An antibody Fv against a Methanocella cofactor biosynthesis protein

The starting design is an antibody Fv whose heavy chain (HC) and light chain (LC) sit on a largely helical face of the target, a dinitrogenase iron-molybdenum cofactor biosynthesis domain-containing protein from Methanocella. All structures and binding outcomes here come from computer models, and none is measured.

Target, possibly one domain of the protein: MKIGVPIVAPNGMASEVNDHFGMSEYFAILDVEGDSVKGLEVIRDSPSLKEHKTPAQLLAEHGVEVVLAGGIGPHMIEELLDRGIKIFRGAAGTVEQAFEDYKAGMLSRAKSI

Starting design: VH: EVQLQESGPSLVKPSQTLSLTCSVTGDSITEVISSWIRKFPGNKLEYMGYIYEGDETYYHPSLKSRISITRDTSKNQYYLQLNSVTTEDTATYYCARSLLKYWGQGTSVTVSS VL: DIVLTQSPATLSVTPGDSVSLSCRASQSVAGYLHWYQQKSHESPRLLIKYADMLHSGIPSRFSGSGSGTDFTLSINSVETEDFGMYFCQQLGSSPATFGGGTKLEIK

Folding the sequences together gives this model.
């Protein structure tokens, strides 16, 4: 299972969650098996990519199935859901903290419209 | 089977306030973008604005001084108020939701002395 | 404001023809471009979301393509119920704007 997290800058599992999903330049993609992170990839959503793709489209192309987000606008929520991507809101701190909160059921799942 | 229904006056005098209601059945408005759109004579469409979770609103800049969008989640209704109308506000008014996936049938409003 | 220019303004076709409708944005809207149909005396109906995603319940003869500034709605083998107005709409920049429409009519 692949989990996407908007991050401020690459720093592995210590990367800080970016509270601006739609404007985020970087995303961490966690490769998760059960309760364990087996890999971490960082993708860059550069200004030139943003001219042609939405962040949701970019994450879908990388096989992301779940997004952990801090701040995220309603249009981005709707697009992720339309692409079959589950969204959990309330992510904060590091990617590691966001993942632990996700596993513990502490994040709020955004509902389908 | 989400359904939206506009209601309100079909005739309003210049300088008065246009008030419309959108009644929604089949799903809650609480966590969904609830929008107003109008279609002028000549087939020109205008996105007027929305209300969203936490009563967050967005208004078209040309309308911002005159428009108010509100809601009552206990009645599953949202409302358009447009102040100081002129004959140029004559249009068919639509309520719509969820990135305009669902539309009401529209209500024709004429602004005339 | 982002201006969406739709062409042609009117397109006359015979049922069974395949057609393409153009929408051009004055600046990039990435993939935030949607297509609507409005038949006479009906409300608009969403056809294509995010430039190329077919909306649920829409016939597969409809498809969308493009990104950035240039977008196309394609109808493969037009049917009689397809005649009407077609609008593009962007949500990539505030304010959200609509194109002026293309009228698809029987010839």

Numbering runs sequentially along each chain and follows no antibody scheme. Binder residues are marked HC or LC, and unmarked residues belong to the target. The HC loops cover Pro74, His75 and Glu78 and reach Arg89 and the terminal Ile113. The LC meets the same helix at His75, Met76, Glu79, Asp82 and Arg83, and also lies along the stretch from Glu51 to Thr54. Each trial mutates the working design, the best so far, and is compared with it.

Trial 1. Valine goes in place of HC Ile33, which packs on Pro74, His75 and Glu78, and arginine in place of HC Leu99, which touches His75 and Glu78 and hydrogen-bonds to Glu78 through its backbone. As a result, predicted affinity is lost. The shorter valine reaches only Pro74, while the arginine keeps the packing but forms neither the backbone bond nor a salt bridge. Thinner coverage of the helix may be the cost. Neither mutation is kept.

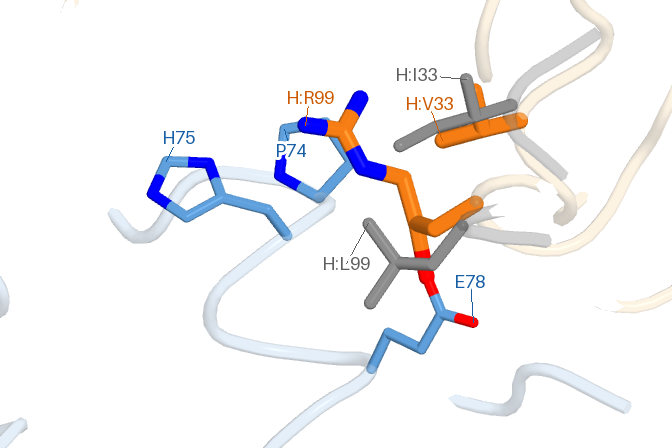
Arginine in place of HC Leu99 and valine in place of HC Ile33 beside Pro74, His75 and Glu78, with old side chains gray, new ones orange and target residues blue. In every panel, a dashed line is a polar contact in that particular model; only those that persist from model to model count as bonds in the text.

Trial 2. Asparagine goes in place of LC Tyr32, which lies on Thr54 and Met76, and leucine in place of LC Tyr50, which packs on and hydrogen-bonds to Asp82 and Glu79, the latter at its backbone. With these mutations, the modelled complex seems far more loosely bound. No reliable pose emerges. Leucine cannot replace the tyrosine's hydrogen bonds, a plausible cause, though the asparagine may contribute. Both are discarded.

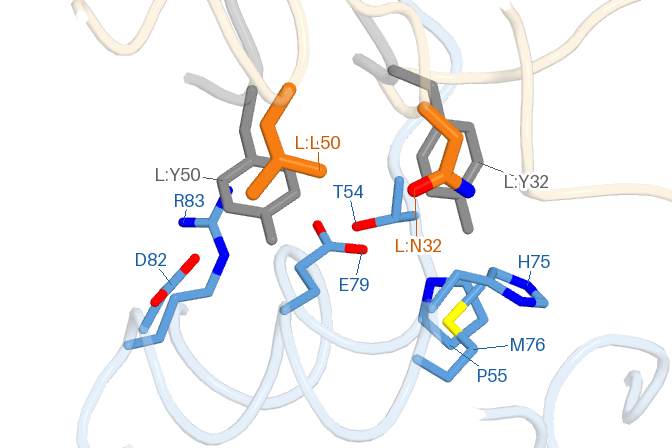
Leucine in place of LC Tyr50 and asparagine in place of LC Tyr32, with Thr54, Met76, Glu79 and Asp82.

Trial 3. Aspartate goes in place of HC Glu53, a salt-bridge partner of Arg89, and serine in place of LC Tyr50, which rests on Glu79 and Asp82. Predicted binding is much worse than that of the working design. The aspartate finds no lasting contact, and the serine only grazes Gln57, Glu79 and Arg83. A new salt bridge from LC Asp52 to Arg83 does not compensate. Serine has a hydroxyl, but probably needs the ring's reach to use it here. The pair is dropped.

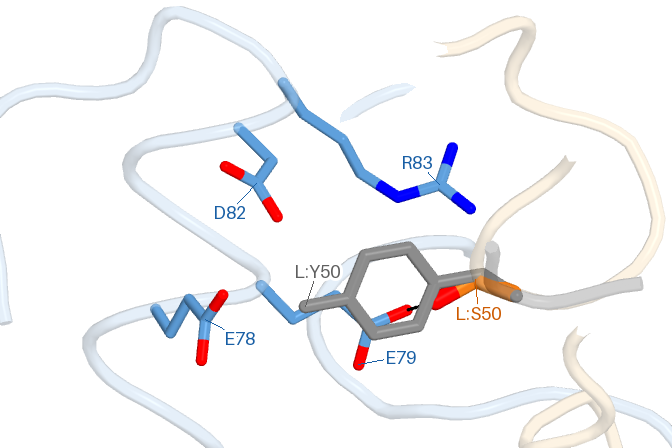
Serine in place of LC Tyr50, with Glu78, Glu79, Asp82 and Arg83.

Trial 4. Tyrosine goes in place of HC Glu53, opposite Arg89, and serine in place of LC Ala30, which packs on His52. The mutations lower the computed affinity. The tyrosine makes no steady contact, the serine hardly meets His52, and LC Ser28 loses its bond to the Glu51 backbone. These losses apparently outweigh a new hydrogen bond from LC Tyr32 to Glu79. The working design is unchanged.

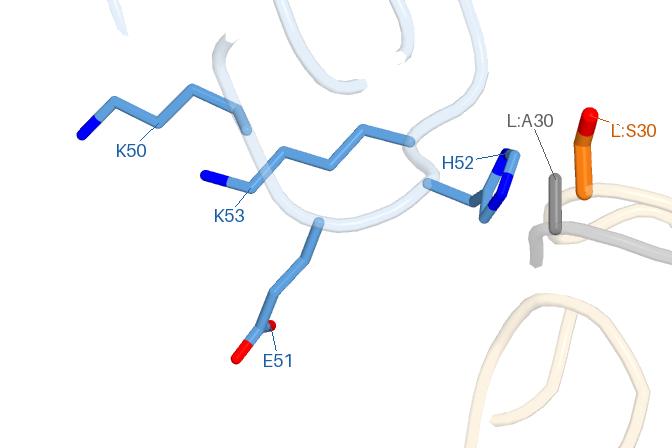
Serine in place of LC Ala30, beside target residues Lys50 to Lys53.

Trial 5. Serine goes in place of HC Ile29, which has no regular target contact, and phenylalanine in place of LC Leu91, which packs on His75. The overall complex seems more tightly bound in the model. Phenylalanine stays on His75, where a flat ring may suit the imidazole, while the serine just brushes Ile113. In addition, HC Asp27 now packs on Ile113, HC Glu31 pairs with Arg89, and HC Ser98 hydrogen-bonds to Glu78. The credit cannot be divided, and both mutations enter the working design.

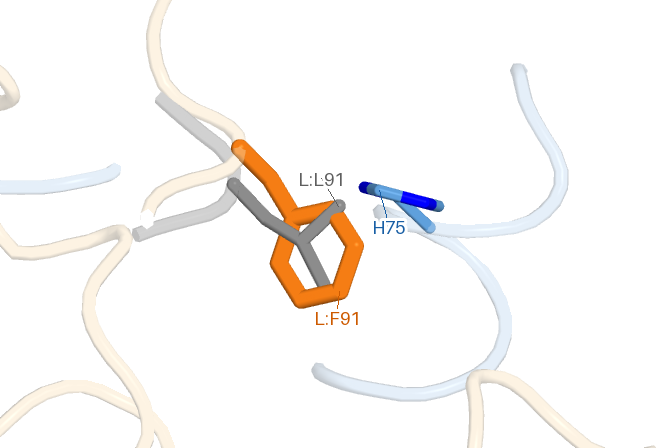
Phenylalanine in place of LC Leu91, next to His75.

Trial 6. Isoleucine goes in place of HC Leu99, on His75 and Glu78, and glutamate in place of LC Lys49, a framework residue salt-bridged to Asp82. Binding is predicted to fall far below that of the working design. Isoleucine keeps the same partners, but the glutamate puts a negative charge beside Asp82. LC Tyr50 also loses hold of Asp82, and HC Ser98 leaves Ile113. Charge repulsion is the likeliest explanation, and neither mutation survives.

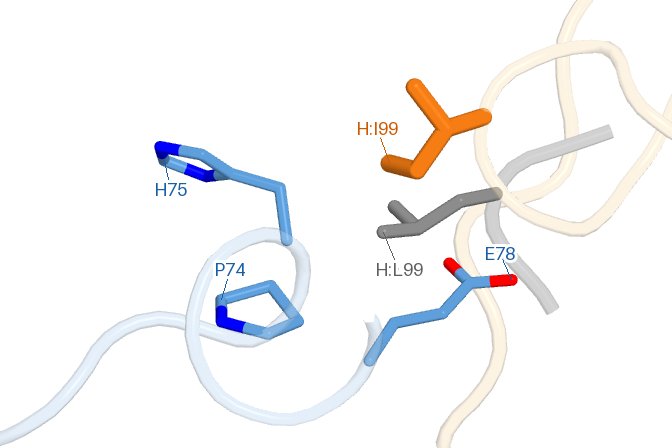
Isoleucine in place of HC Leu99, with Pro74, His75 and Glu78.

Trial 7. Arginine goes in place of HC Ser98, which bonds to Glu78 and touches Ile113, and lysine in place of LC Ser28, which bonds to the Glu51 backbone. As a result, some affinity is expected to be lost. The arginine trades Glu78 for a hydrogen bond to Ser112, and the lysine forms a salt bridge with Glu51. HC Ile33 gains contact with Ile113, but HC Asp27 and HC Tyr102 lose theirs, and LC Ser67 no longer bonds to His52. The long side chains may unsettle their neighbours, and both are set aside.

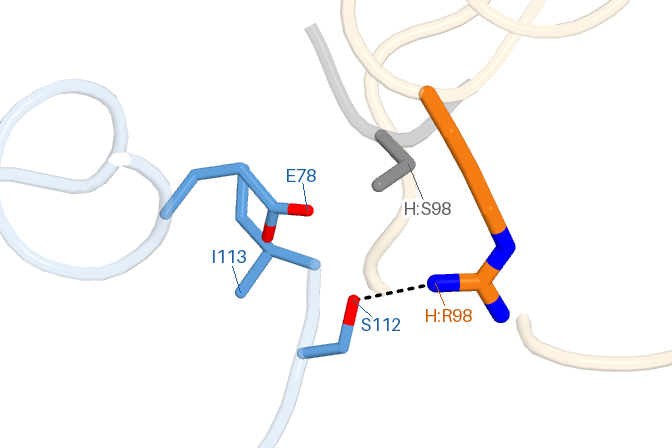
Arginine in place of HC Ser98, with Glu78, Ser112 and Ile113.

Trial 8. Methionine goes in place of HC Asp27 and valine in place of HC Tyr102, both of which pack on Ile113. With this pair, the predicted complex seems looser. The methionine scarcely reaches Ile113 and the valine has no stable contact. Although HC Ser29 moves in, the target's terminal residue probably ends up less well enclosed. The working design stands.

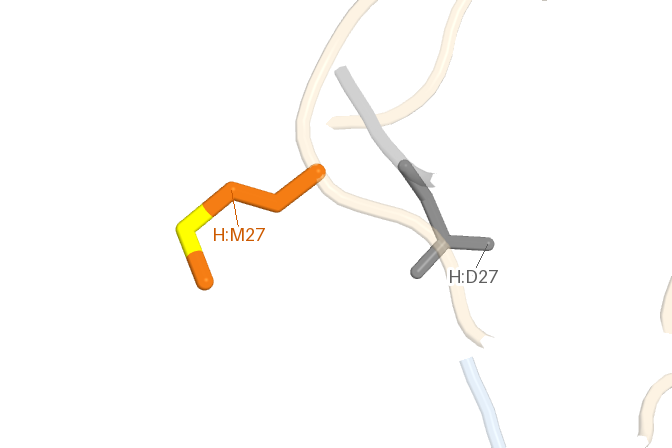
Methionine in place of HC Asp27, with the old binder laid onto the new pose and no target residue near enough to draw.

Trial 9. Methionine goes in place of HC Ile33, on Pro74 and His75, and leucine in place of HC Glu53, which pairs with Arg89. Predicted binding is better than that of the working design. Methionine keeps the same partners, while leucine gives up the salt bridge and only skims Arg89, so the contacts do not explain the gain. Perhaps the flexible methionine fits more closely, and HC Glu31 suffices for Arg89. Both mutations are carried forward.

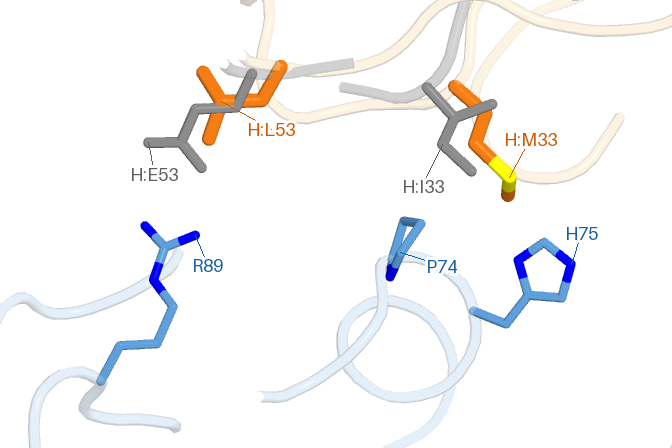
Methionine in place of HC Ile33 and leucine in place of HC Glu53, with Pro74, His75 and Arg89.

Trial 10. Glutamate goes in place of HC Tyr52, which packs on Pro74, and alanine in place of LC Lys49, the partner of Asp82. These mutations cause a large loss of computed affinity. The model settles on no dependable pose. One mutation takes a ring off the proline and the other removes a complementary charge, so either could be responsible. Neither is retained.

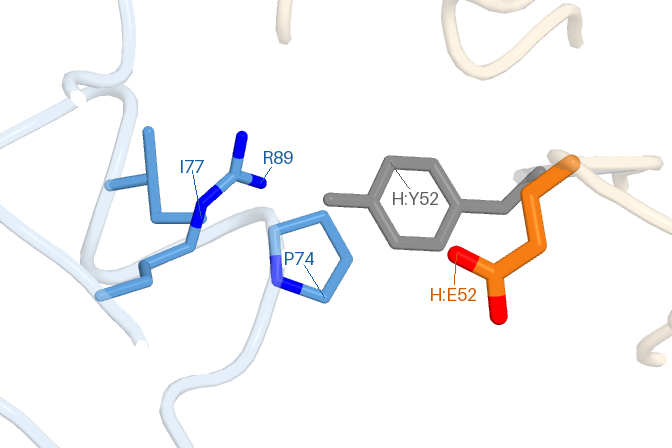
Glutamate in place of HC Tyr52, laid onto the earlier design's pose, with Pro74, Ile77 and Arg89.

Trial 11. Arginine goes in place of HC Glu31, salt-bridged to Arg89, and tryptophan in place of HC Tyr52, on Pro74. The modelled complex seems much more loosely bound. Its pose is too uncertain to assign contacts. The arginine would face a like charge in Arg89, and tryptophan may be too bulky for the tyrosine's position. Both are discarded.

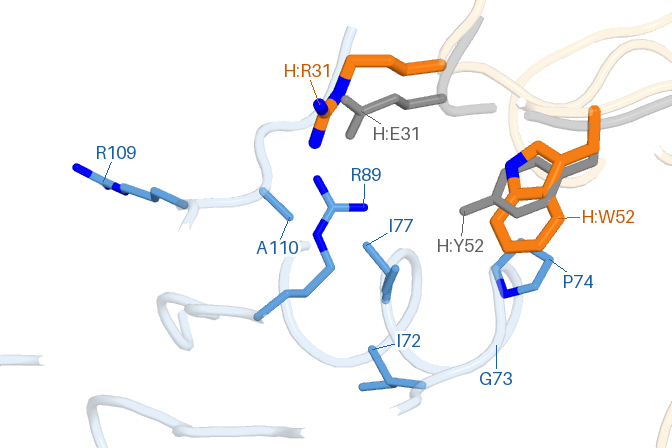
Tryptophan in place of HC Tyr52 and arginine in place of HC Glu31, laid onto the earlier design's pose, with Pro74, Ile77, Arg89 and Arg109.

Trial 12. Lysine goes in place of HC Tyr102, on Ile113, and tyrosine in place of LC Ser28, bonded to the Glu51 backbone. Binding is computed to be far worse than that of the working design. The new tyrosine keeps the backbone bond and adds packing on Glu51, but the lysine has no settled contact. HC Ser98 also loses its bond to Glu78, and LC Met53 comes off Asp82. Losing the ring against Ile113 may matter, as in trial 8. The pair is dropped.

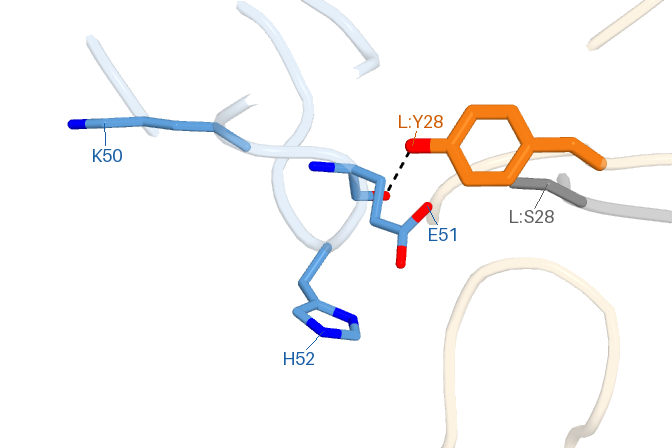
Tyrosine in place of LC Ser28, with Lys50, Glu51 and His52.

Trial 13. Methionine goes in place of HC Asp27, on Ile113, and phenylalanine in place of LC Tyr32, on Thr54 and Met76. As a result, predicted affinity drops sharply. No trustworthy pose is found. Phenylalanine lacks a polar tip, which may matter near Glu79, but the methionine also appears in the weaker design of trial 8, so the cause stays open. The working design is unchanged.

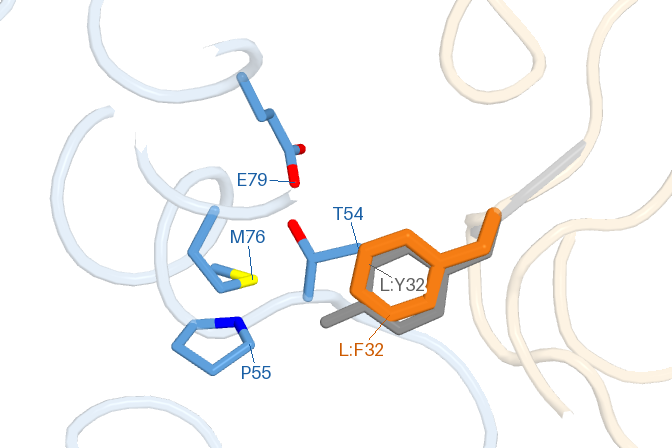
Phenylalanine in place of LC Tyr32, laid onto the earlier design's pose, with Thr54, Pro55, Met76 and Glu79.

Trial 14. Proline goes in place of HC Ser98, which contacts Glu78 and Ile113, and serine in place of LC Phe91, on His75. With these mutations, the complex seems far looser in the model. Proline touches Glu78 but cannot donate a hydrogen bond, and it leaves Ile113. The small serine makes only glancing contact with His75. Both losses probably count, and neither mutation is kept.

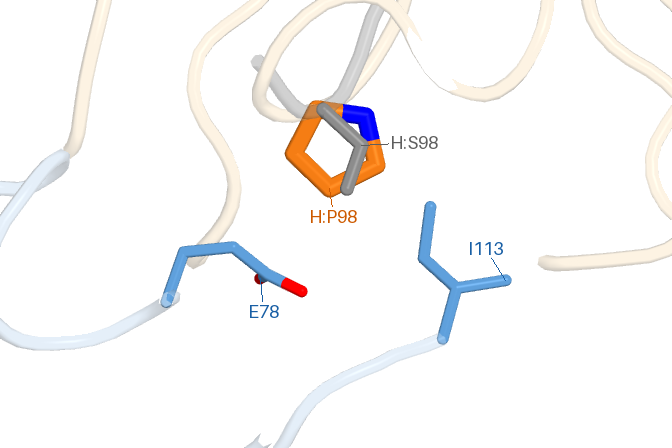
Proline in place of HC Ser98, with Glu78 and Ile113.

Trial 15. Methionine goes in place of HC Leu53, which grazes Arg89, and aspartate in place of HC Ser98, the hydrogen-bond partner of Glu78. Predicted binding is worse than that of the working design. The methionine packs on Arg89 and the aspartate still touches Ile113, but its carboxylate lies close to that of Glu78. Exchanging a hydrogen bond for repulsion probably outweighs the added packing. Both are set aside.

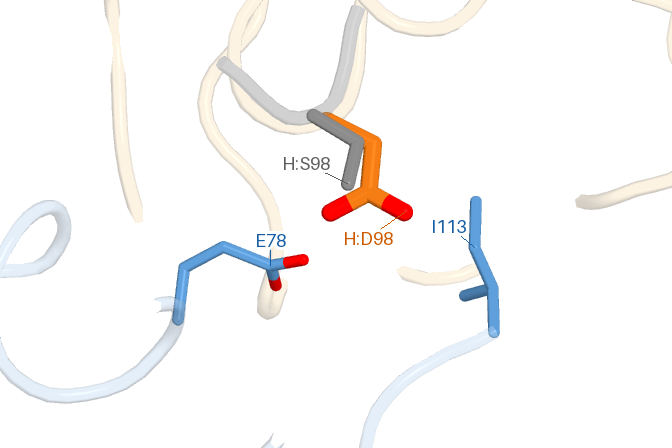
Aspartate in place of HC Ser98, with Glu78 and Ile113.

Trial 16. Glutamine goes in place of LC Tyr32, on Thr54 and Met76, and asparagine in place of LC Asp52, which has no steady target contact. As a result, predicted affinity is gained. The glutamine leaves Met76, stays on Thr54 and hydrogen-bonds to Glu79, while HC Ser98 gains a bond to Ser112. Glutamine may offer reach that asparagine lacks in trial 2 and polarity that phenylalanine lacks in trial 13. LC Asn52 makes no lasting contact, though removing a negative charge near an acidic helix could also help. Both mutations are kept.

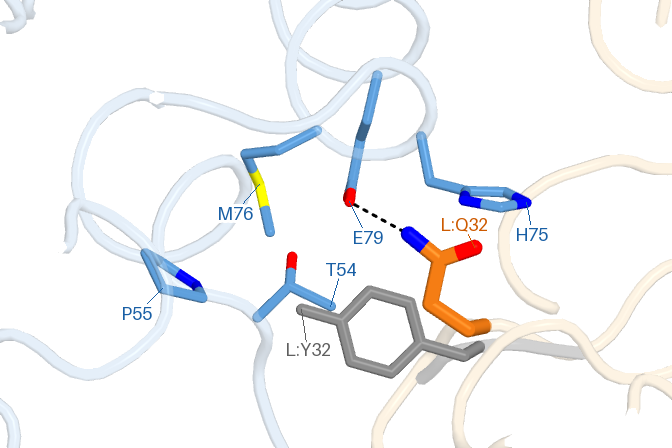
Glutamine in place of LC Tyr32, with Thr54, Met76 and Glu79.

The design from trial 16 is the best overall. It carries HC Ser29, HC Met33, HC Leu53, LC Gln32, LC Asn52 and LC Phe91. Its interface is modelled with confidence, and it is predicted to bind far better than the starting design.

Final design: VH: EVQLQESGPSLVKPSQTLSLTCSVTGDSSTEVMSSWIRKFPGNKLEYMGYIYLGDETYYHPSLKSRISITRDTSKNQYYLQLNSVTTEDTATYYCARSLLKYWGQGTSVTVSS VL: DIVLTQSPATLSVTPGDSVSLSCRASQSVAGQLHWYQQKSHESPRLLIKYANMLHSGIPSRFSGSGSGTDFTLSINSVETEDFGMYFCQQFGSSPATFGGGTKLEIK

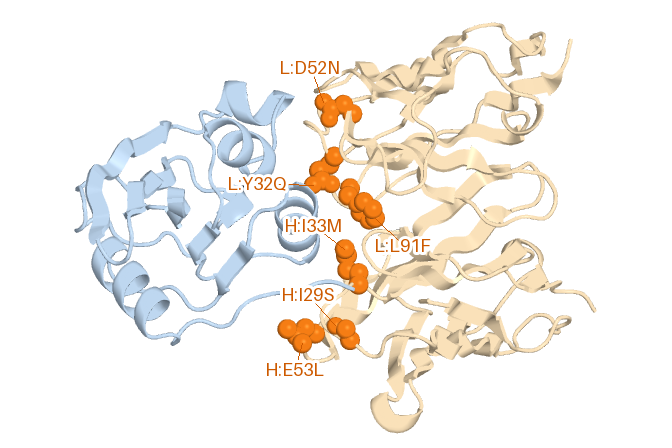
The whole final complex, with the target pale blue, the binder pale orange and side chains that differ from the start as orange spheres.

Because the mutations come in pairs, what this target wants at any single position remains an inference. The predictions favor a binder centred on the helix from Pro74 to Arg83. Its first turn suits aromatic and nonpolar cover: HC Tyr50 and HC Tyr52 on Pro74, HC Leu99 and LC Phe91 on His75, and HC Met33 across both. Its acidic face suits hydrogen-bond donors and positive charge: HC Ser98 at Glu78, LC Gln32 at Glu79, LC Lys49 at Asp82, HC Lys101 between Glu78 and Asp82, and LC Tyr50 spanning Glu79 and Asp82.

At the edges, the predictions favor acidic HC Glu31 facing Arg89, HC Asp27 and HC Tyr102 packed around Ile113, and small residues at LC positions 28 and 30 along the stretch from Glu51 to Lys53. They disfavor acids beside Glu78 or Asp82, a positive charge facing Arg89, and the loss of the tyrosines at LC 50, HC 52 and HC 102. An added salt bridge or packing contact is not enough in these models when established contacts are lost with it.